The target is a restriction endonuclease from a Chloroflexota bacterium, possibly a single domain of the enzyme.

Target sequence: MKIGGVYSIKSGVEVIETCYATQLAEIQKVIAEIDALQSQKNHSDFLNYAFDRGFQRLGWQSKVHIQCNYTADYYTPDYTAPSTAQAAQREMEFVNNRLGVEVQFGRYASVVYDICAKMTIFHKVGLIDAGIQILPLQELADKMPTDALSFEQIVWDLEQRGVSNIDIPVMILGIRA

Starting minibinder sequence: NMKKALKELDKVIDEHGLDIATFQLDSVEDDKEFVFVNTNPTTRVEVTITIADDGGVTVEVTITKL

Folding the sequences together gives this model.
């Protein structure tokens, strides 16, 4: 596949090209080694598998977890939570040299969570200093059997909403066939 | 069935000691026949994974010299 779109948050392009040049070259190599189907719909399960194999081969950390210990401080006085621990996890798909990378062929809520919440959370817990979000361009998203959110759609929304709450450099990459 | 096919592809890669620098998805028919291809300058490896209605799996590996 090829990169056909780039969006910069908090100088994301400048920081990543200067401080993470080796990691960016490896990401570009993984993208280039994965082919999209020309005459059929593309499958997110295959594309995710191919990215997982590509990054694993290059020695990237995958499925990096943090523990989410929920507080009881915000329950109403008449609510008692079950005695079972409500531990959850948050996962960063790929990490190398404190650069976090997410590949997302999912819906709007998943993409917004990745960019606007997960990258900041992983930074605040001390695991990453910059992030890359990989998304399909609209043309590729239209060739998927699910309603994948496109690069163009999220970039438009971020420009309307603003990015002031994103505390780290982030680069968004739009990929095509 | 794609996840099931990918699990079988991983077994083929491990059994044959193949370099995992990317089998490509070549085709899918009826969510039952999955064709994966790896090509290098000297060889083409094709793995066809067929999933029957009863959940039975057939794996065919074809190696062609180029």

All structures and binding outcomes described here are computed predictions, not measurements.

## Mutant 1: L6F and Q24R

With L6F and Q24R, predicted binding is much weaker than for the baseline, the best design so far and here the starting one. Leu6, in the binder's first helix, rests against the target's Asp45, Phe46 and Tyr49. Gln24, in its first strand, hydrogen-bonds to the backbone of target Glu33 and Asp35. The mutant cannot be placed reliably on the target, and the effects of the two edits cannot be separated.

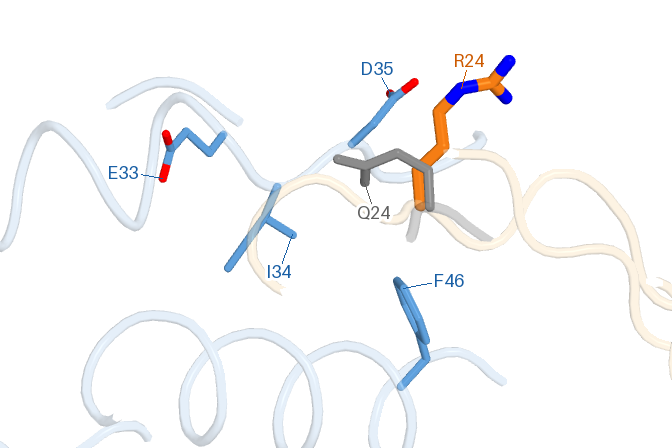
Q24R with target Glu33, Ile34, Asp35 and Phe46, showing the old side chain in gray, the new one in orange and target residues in blue. In every panel, a dashed line is a polar contact in that particular model; the discussion ignores those that don't recur across predictions.

## Mutant 2: I20G

I20G scores far above the baseline. In a binder loop, Ile20 lies against target Arg53, whereas Gly20 only grazes Arg57. Its neighbors gain contacts: binder Asp19 forms a salt bridge with Arg53, and binder Thr22 meets target Glu33 and hydrogen-bonds to Arg57. Glycine's small size and flexibility may let the loop settle its polar groups against these arginines. I20G is carried forward.

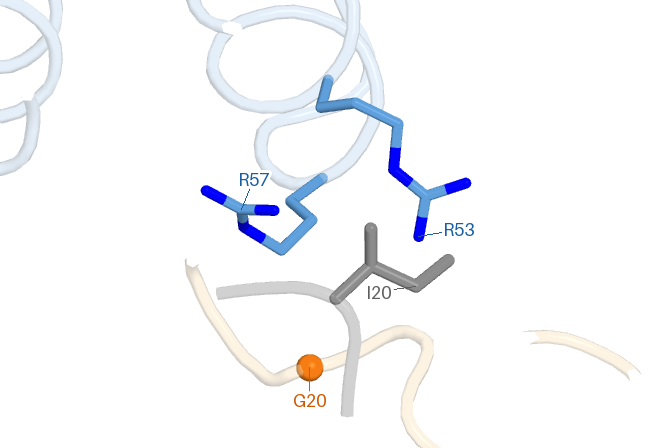
I20G with target Arg53 and Arg57.

## Mutant 3: K3M and Q24E

The predicted effect of K3M with Q24E is strongly negative, and the complex becomes uncertain. Binder Lys3 lies against target Asp45, so methionine removes a positive charge beside an acid. Glutamate at binder position 24 adds a negative charge near target Glu33 and Asp35. Either change could spoil the electrostatic match.

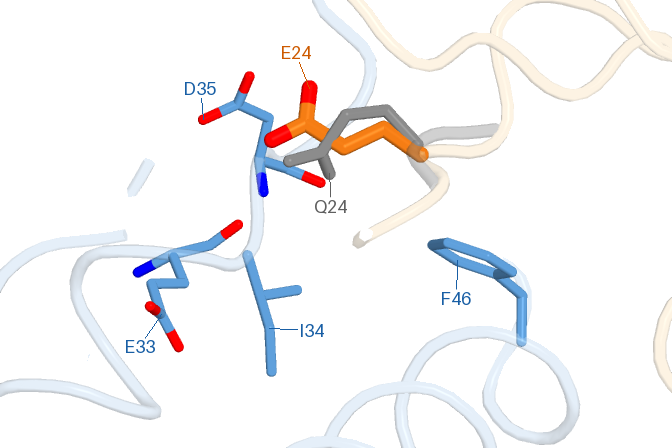
Q24E laid onto the baseline's pose, with target Glu33, Ile34, Asp35 and Phe46.

## Mutant 4: L6Y and D26N

Together, L6Y and D26N are predicted to be highly deleterious. Tyrosine puts a large ring where binder Leu6 fits against target Asp45, Phe46 and Tyr49. Asparagine neutralizes binder Asp26, a strand residue that only brushes target Leu37 and Gln40. No dependable binding mode emerges, and the more central position 6 is a suspect, though not an isolated one.

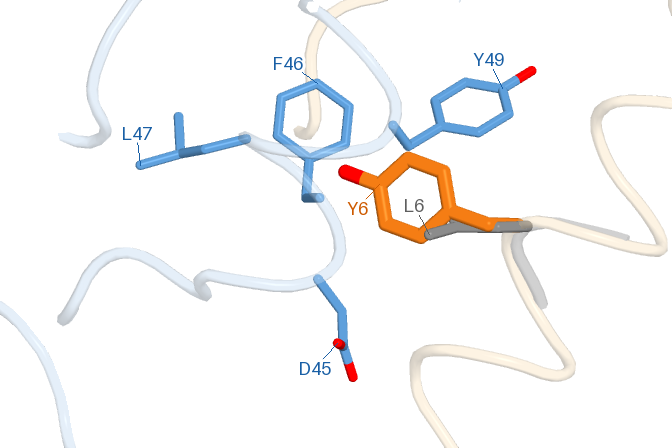
L6Y laid onto the baseline's pose, with target Asp45, Phe46, Leu47 and Tyr49.

## Mutant 5: L6F

L6F alone underperforms the baseline in silico by a wide margin, leaving the binder's placement unresolved. Phenylalanine is hydrophobic like leucine, so the likely problem is shape: a rigid ring may not fit against target Asp45, Phe46 and Tyr49. This edit could by itself account for the result of mutant 1.

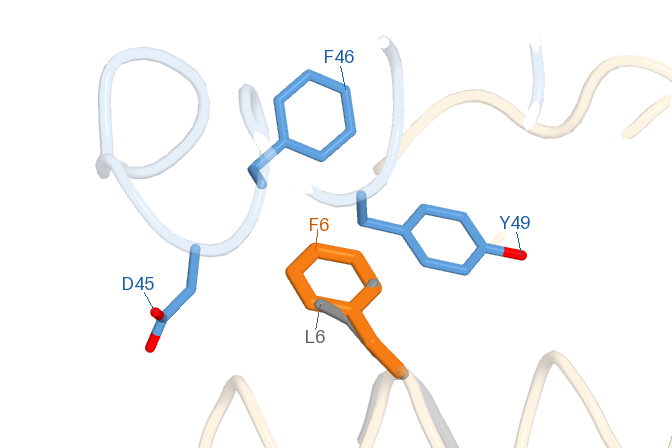
L6F with target Asp45, Phe46 and Tyr49.

## Mutant 6: L6Y

On its own, L6Y scores far below the baseline, again without a trustworthy model of the complex. D26N is therefore not needed to explain mutant 4. Both aromatic replacements suggest that the space beside target Phe46 and Tyr49 suits the smaller, branched leucine.

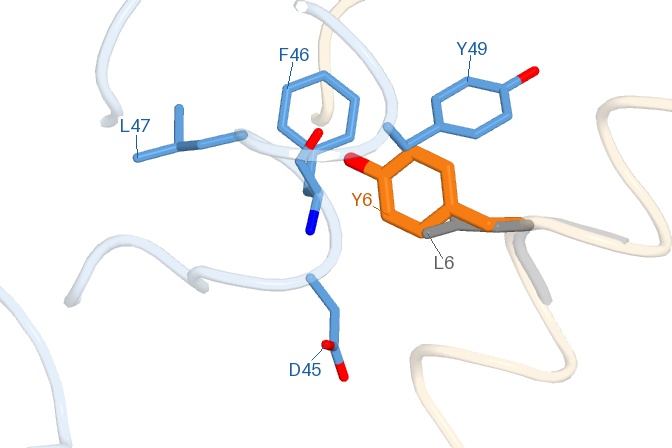
L6Y superimposed on the baseline's pose, with target Asp45, Phe46, Leu47 and Tyr49.

## Mutant 7: D10T

D10T makes predicted binding much weaker. From the first helix, binder Asp10 touches and hydrogen-bonds to target Tyr49 while forming a salt bridge with Arg53. Threonine keeps a hydrogen-bonding group, but is uncharged and has less reach. It probably cannot serve both partners, and the mutant has no well-defined position on the target.

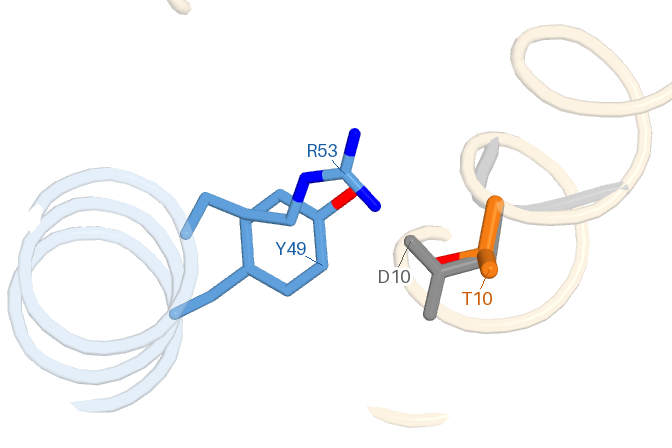
D10T laid onto the baseline's pose, with target Tyr49 and Arg53.

## Mutant 8: L9E and F36V

Combining L9E and F36V has a large negative predicted effect. Binder Leu9, in the first helix, leans on target Tyr49, and binder Phe36, in the second strand, meets target Phe46. One edit brings charge into a hydrophobic contact and the other shrinks a side chain. Either could loosen the cover over these rings or disturb the binder's fold, but the model is too uncertain to say.

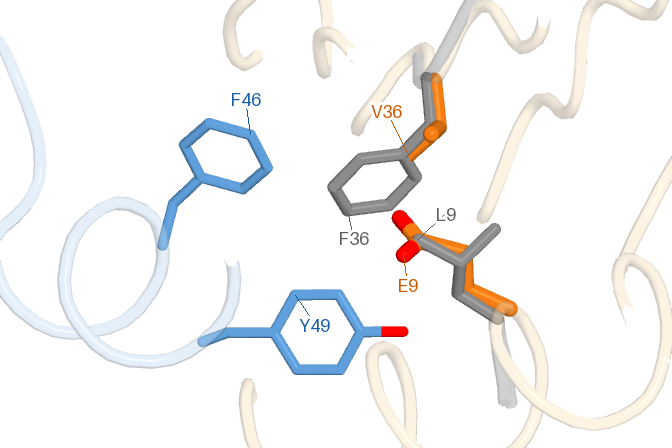
F36V and L9E laid onto the baseline's pose, with target Phe46 and Tyr49.

## Mutant 9: F23L and Q24R

The mutant with F23L and Q24R outperforms the baseline in silico. In the binder's first strand, Phe23 hardly reaches target Phe46. Leu23 nestles against Phe46 and Tyr49, and its backbone hydrogen-bonds to that of target Glu33 and Asp35. Arg24 gives up glutamine's hydrogen bonds but forms a salt bridge with Asp35.

Elsewhere, binder Asp14 pairs with target Arg53, binder Asp19 switches from Arg53 to Arg57, and binder Met2 leaves target Asp45 and Phe46. The strand appears better seated, though neither edit can be credited alone. Both join I20G in the baseline.

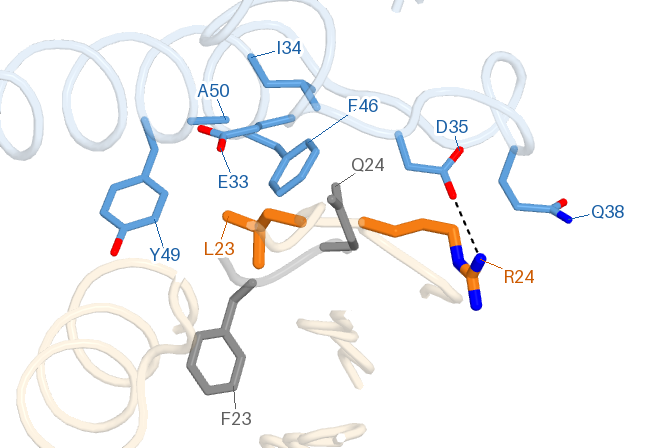
Q24R and F23L with target Glu33, Ile34, Asp35, Gln38, Phe46, Tyr49 and Ala50.

## Mutant 10: T22K

T22K is predicted to be deleterious. Like threonine, lysine at this binder strand position lies against target Glu33, but it makes no salt bridge despite the opposite charges. Binder Asp19 meanwhile moves from target Arg57 to Arg53. These contacts do not clearly explain the loss.

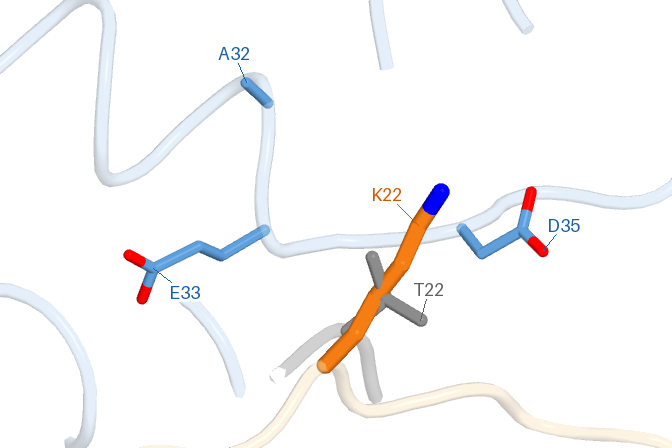
T22K with target Ala32, Glu33 and Asp35.

## Mutant 11: L6Y and D14G

Predicted binding is far weaker with L6Y and D14G, and no convincing complex forms in the model. Glycine removes the salt bridge from binder Asp14 to target Arg53 and may destabilize the helix. However, L6Y is already very costly alone in an earlier baseline, so this mutant says little about position 14.

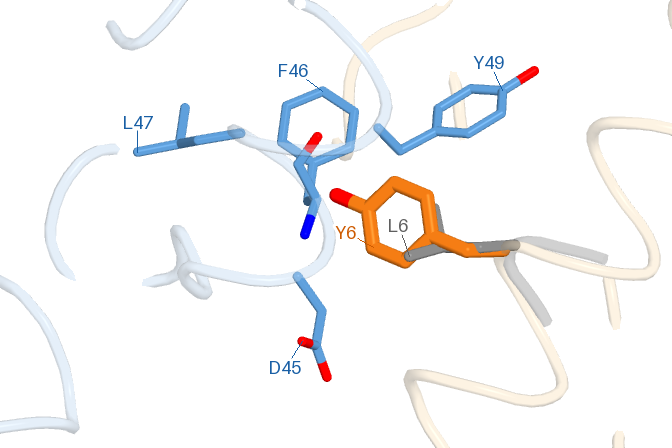
L6Y overlaid on the baseline's pose, with target Asp45, Phe46, Leu47 and Tyr49.

## Mutant 12: L25M

L25M is predicted to be neutral. Binder Leu25, in the first strand, sits against target Phe46. Methionine keeps that contact and also reaches target His43, with no evident benefit. A flexible hydrophobic chain of similar size seems to do the same job, and the baseline retains leucine.

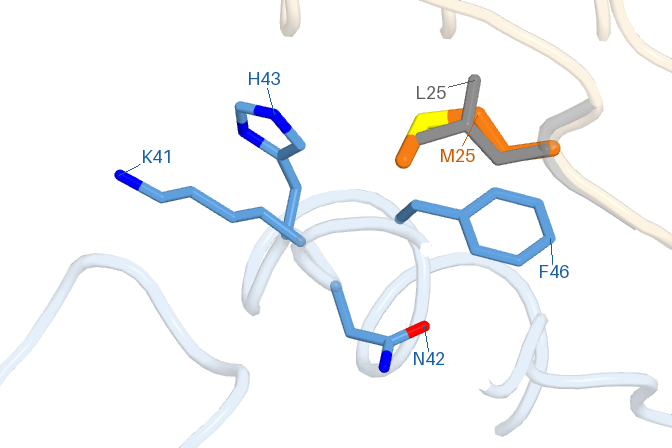
L25M with target Lys41, Asn42, His43 and Phe46.

## Mutant 13: L23F

The reversion L23F scores far below the baseline. The binder shifts, and Phe23 only skims target Phe46, losing leucine's contact with Tyr49 and the backbone hydrogen bonds to Glu33 and Asp35. The salt bridges from binder Asp14, Asp19 and Arg24 disappear, and contacts regained by binder Met2 and Thr22 do not compensate. Since Arg24 is still present, this isolates the importance of Leu23, probably because it lets the strand lie closer than the ring does.

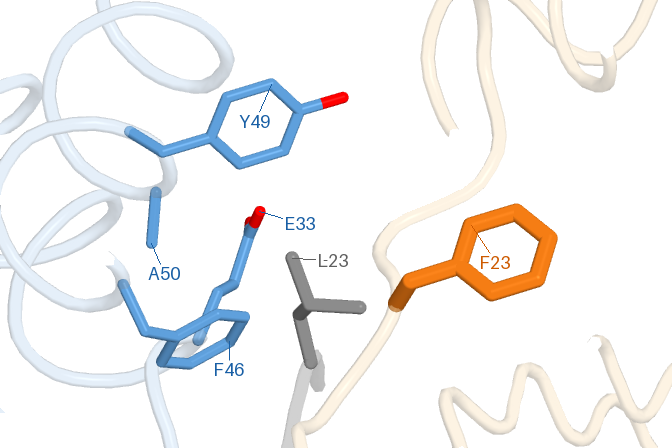
L23F with target Glu33, Phe46, Tyr49 and Ala50.

## Mutant 14: L23Q

For L23Q, the predicted effect is strongly negative, with the binding mode left in doubt. Glutamine is close to leucine in size, but brings a polar amide to the rings of target Phe46 and Tyr49. Taken with L23F, this suggests that binder position 23 needs both a compact shape and a nonpolar surface.

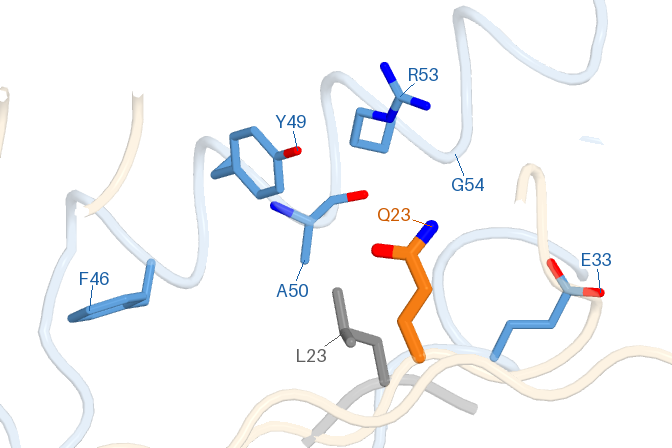
L23Q with target Glu33, Phe46, Tyr49, Ala50, Arg53 and Gly54.

## Mutant 15: A21L and L23F

A21L paired with L23F greatly underperforms in silico. In the binder's loop, Ala21 has only a glancing contact with target Glu33, whereas Leu21 hydrogen-bonds through its backbone to target Arg57. Phe23 again loses the backbone pairing, and the same salt bridges vanish as in mutant 13. L23F is enough to explain the result, and A21L does not rescue it.

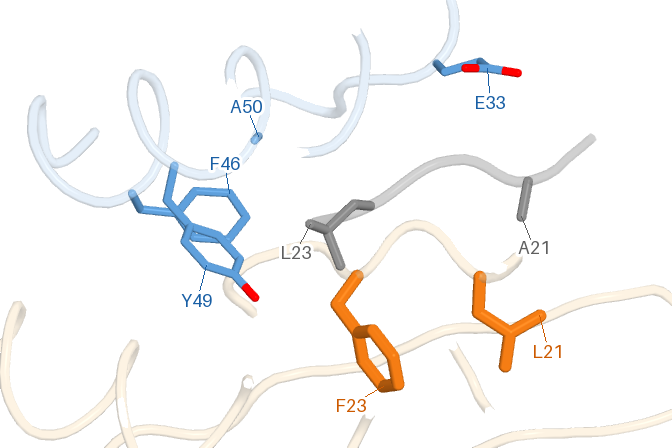
L23F and A21L with target Glu33, Phe46, Tyr49 and Ala50.

## Mutant 16: R24V

R24V weakens predicted binding. Valine suits a strand and still touches target Asp35, but cannot form arginine's salt bridge with it. The charge pair thus appears to contribute, although replacing binder Arg24 costs less than replacing Leu23.

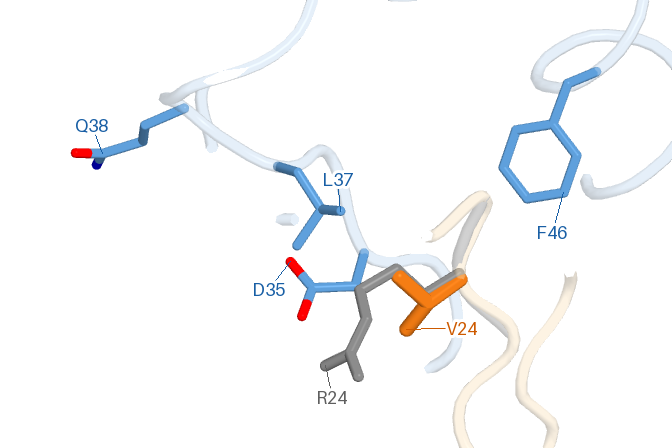
R24V with target Asp35, Leu37, Gln38 and Phe46.

## Mutant 17: A21W

A21W is predicted to be beneficial. Despite its size, binder Trp21 makes only the same faint contact with target Glu33 as alanine. The differences lie elsewhere: binder Ile13 comes against target Tyr49, and binder Asp19 moves its salt bridge from Arg57 to Arg53 while still touching Arg57. Binder Thr22 loses contact with Glu33. Tryptophan may act indirectly by reshaping the loop, since its own contacts do not explain the gain. A21W enters the baseline.

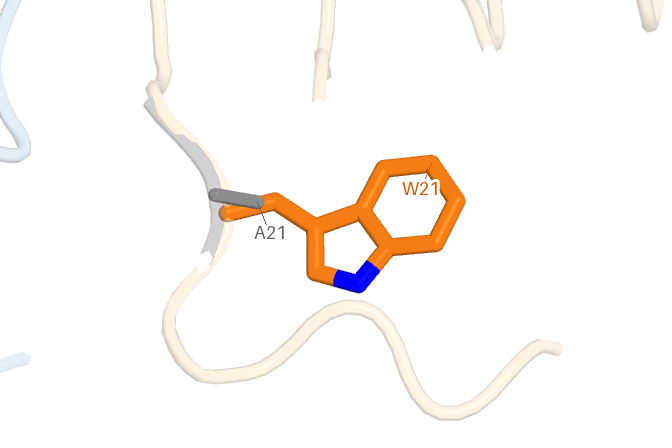
A21W, with no target residue close enough to be drawn.

## Mutant 18: L25V

With L25V, the mutant scores far below the baseline and cannot be positioned with any certainty. Leucine and methionine at binder position 25 both reach target Phe46. Valine is also hydrophobic, but is shorter and branches next to the backbone, so it may leave a gap beside the ring.

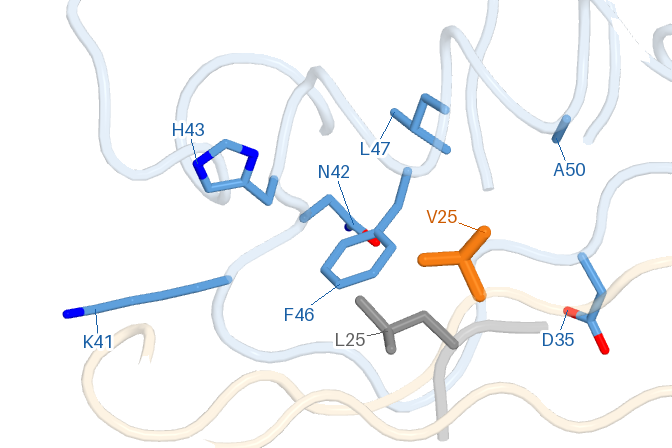
L25V with target Asp35, Lys41, Asn42, His43, Phe46, Leu47 and Ala50.

## The final design

The best design is mutant 17, carrying I20G, A21W, F23L and Q24R. It scores far above the starting design, and its interface is predicted with confidence.

Final sequence: NMKKALKELDKVIDEHGLDGWTLRLDSVEDDKEFVFVNTNPTTRVEVTITIADDGGVTVEVTITKL

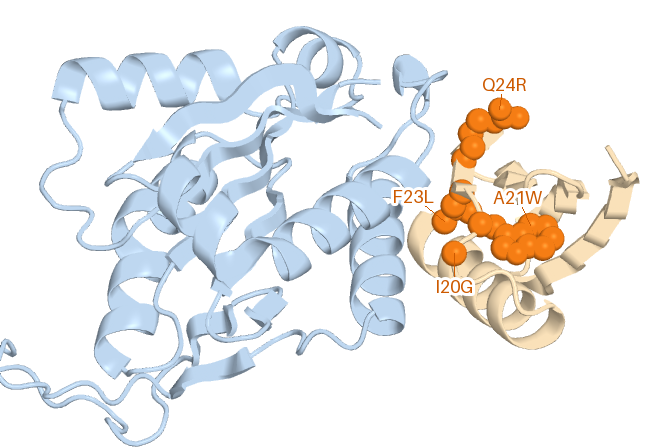
The whole final complex, with the target in pale blue, the binder in pale orange and side chains that differ from the start as orange spheres.

## What the target wants from a binder

The predictions favor a close hydrophobic fit around target Phe46 and Tyr49, supplied by binder Leu6, Leu23 and Leu25, with Leu9, Ile13 and Phe36 alongside. Leucine is preferred at positions 6 and 23, and at 23 it accompanies backbone pairing with target Glu33 and Asp35. Position 25 accepts leucine or methionine.

Around this center, the predictions favor complementary charges. Binder Asp10, Asp14 and Asp19 pair with target Arg53, although only Asp10 is tested alone, and binder Arg24 pairs with target Asp35. In the binder's loop, glycine at 20 and tryptophan at 21 are favored, apparently for how they position other residues.

The changes to avoid, by these predictions, are aromatic rings at binder positions 6 and 23, a polar side chain at 23, a short one at 25, lysine at 22, and loss of the charge at 10 or 24.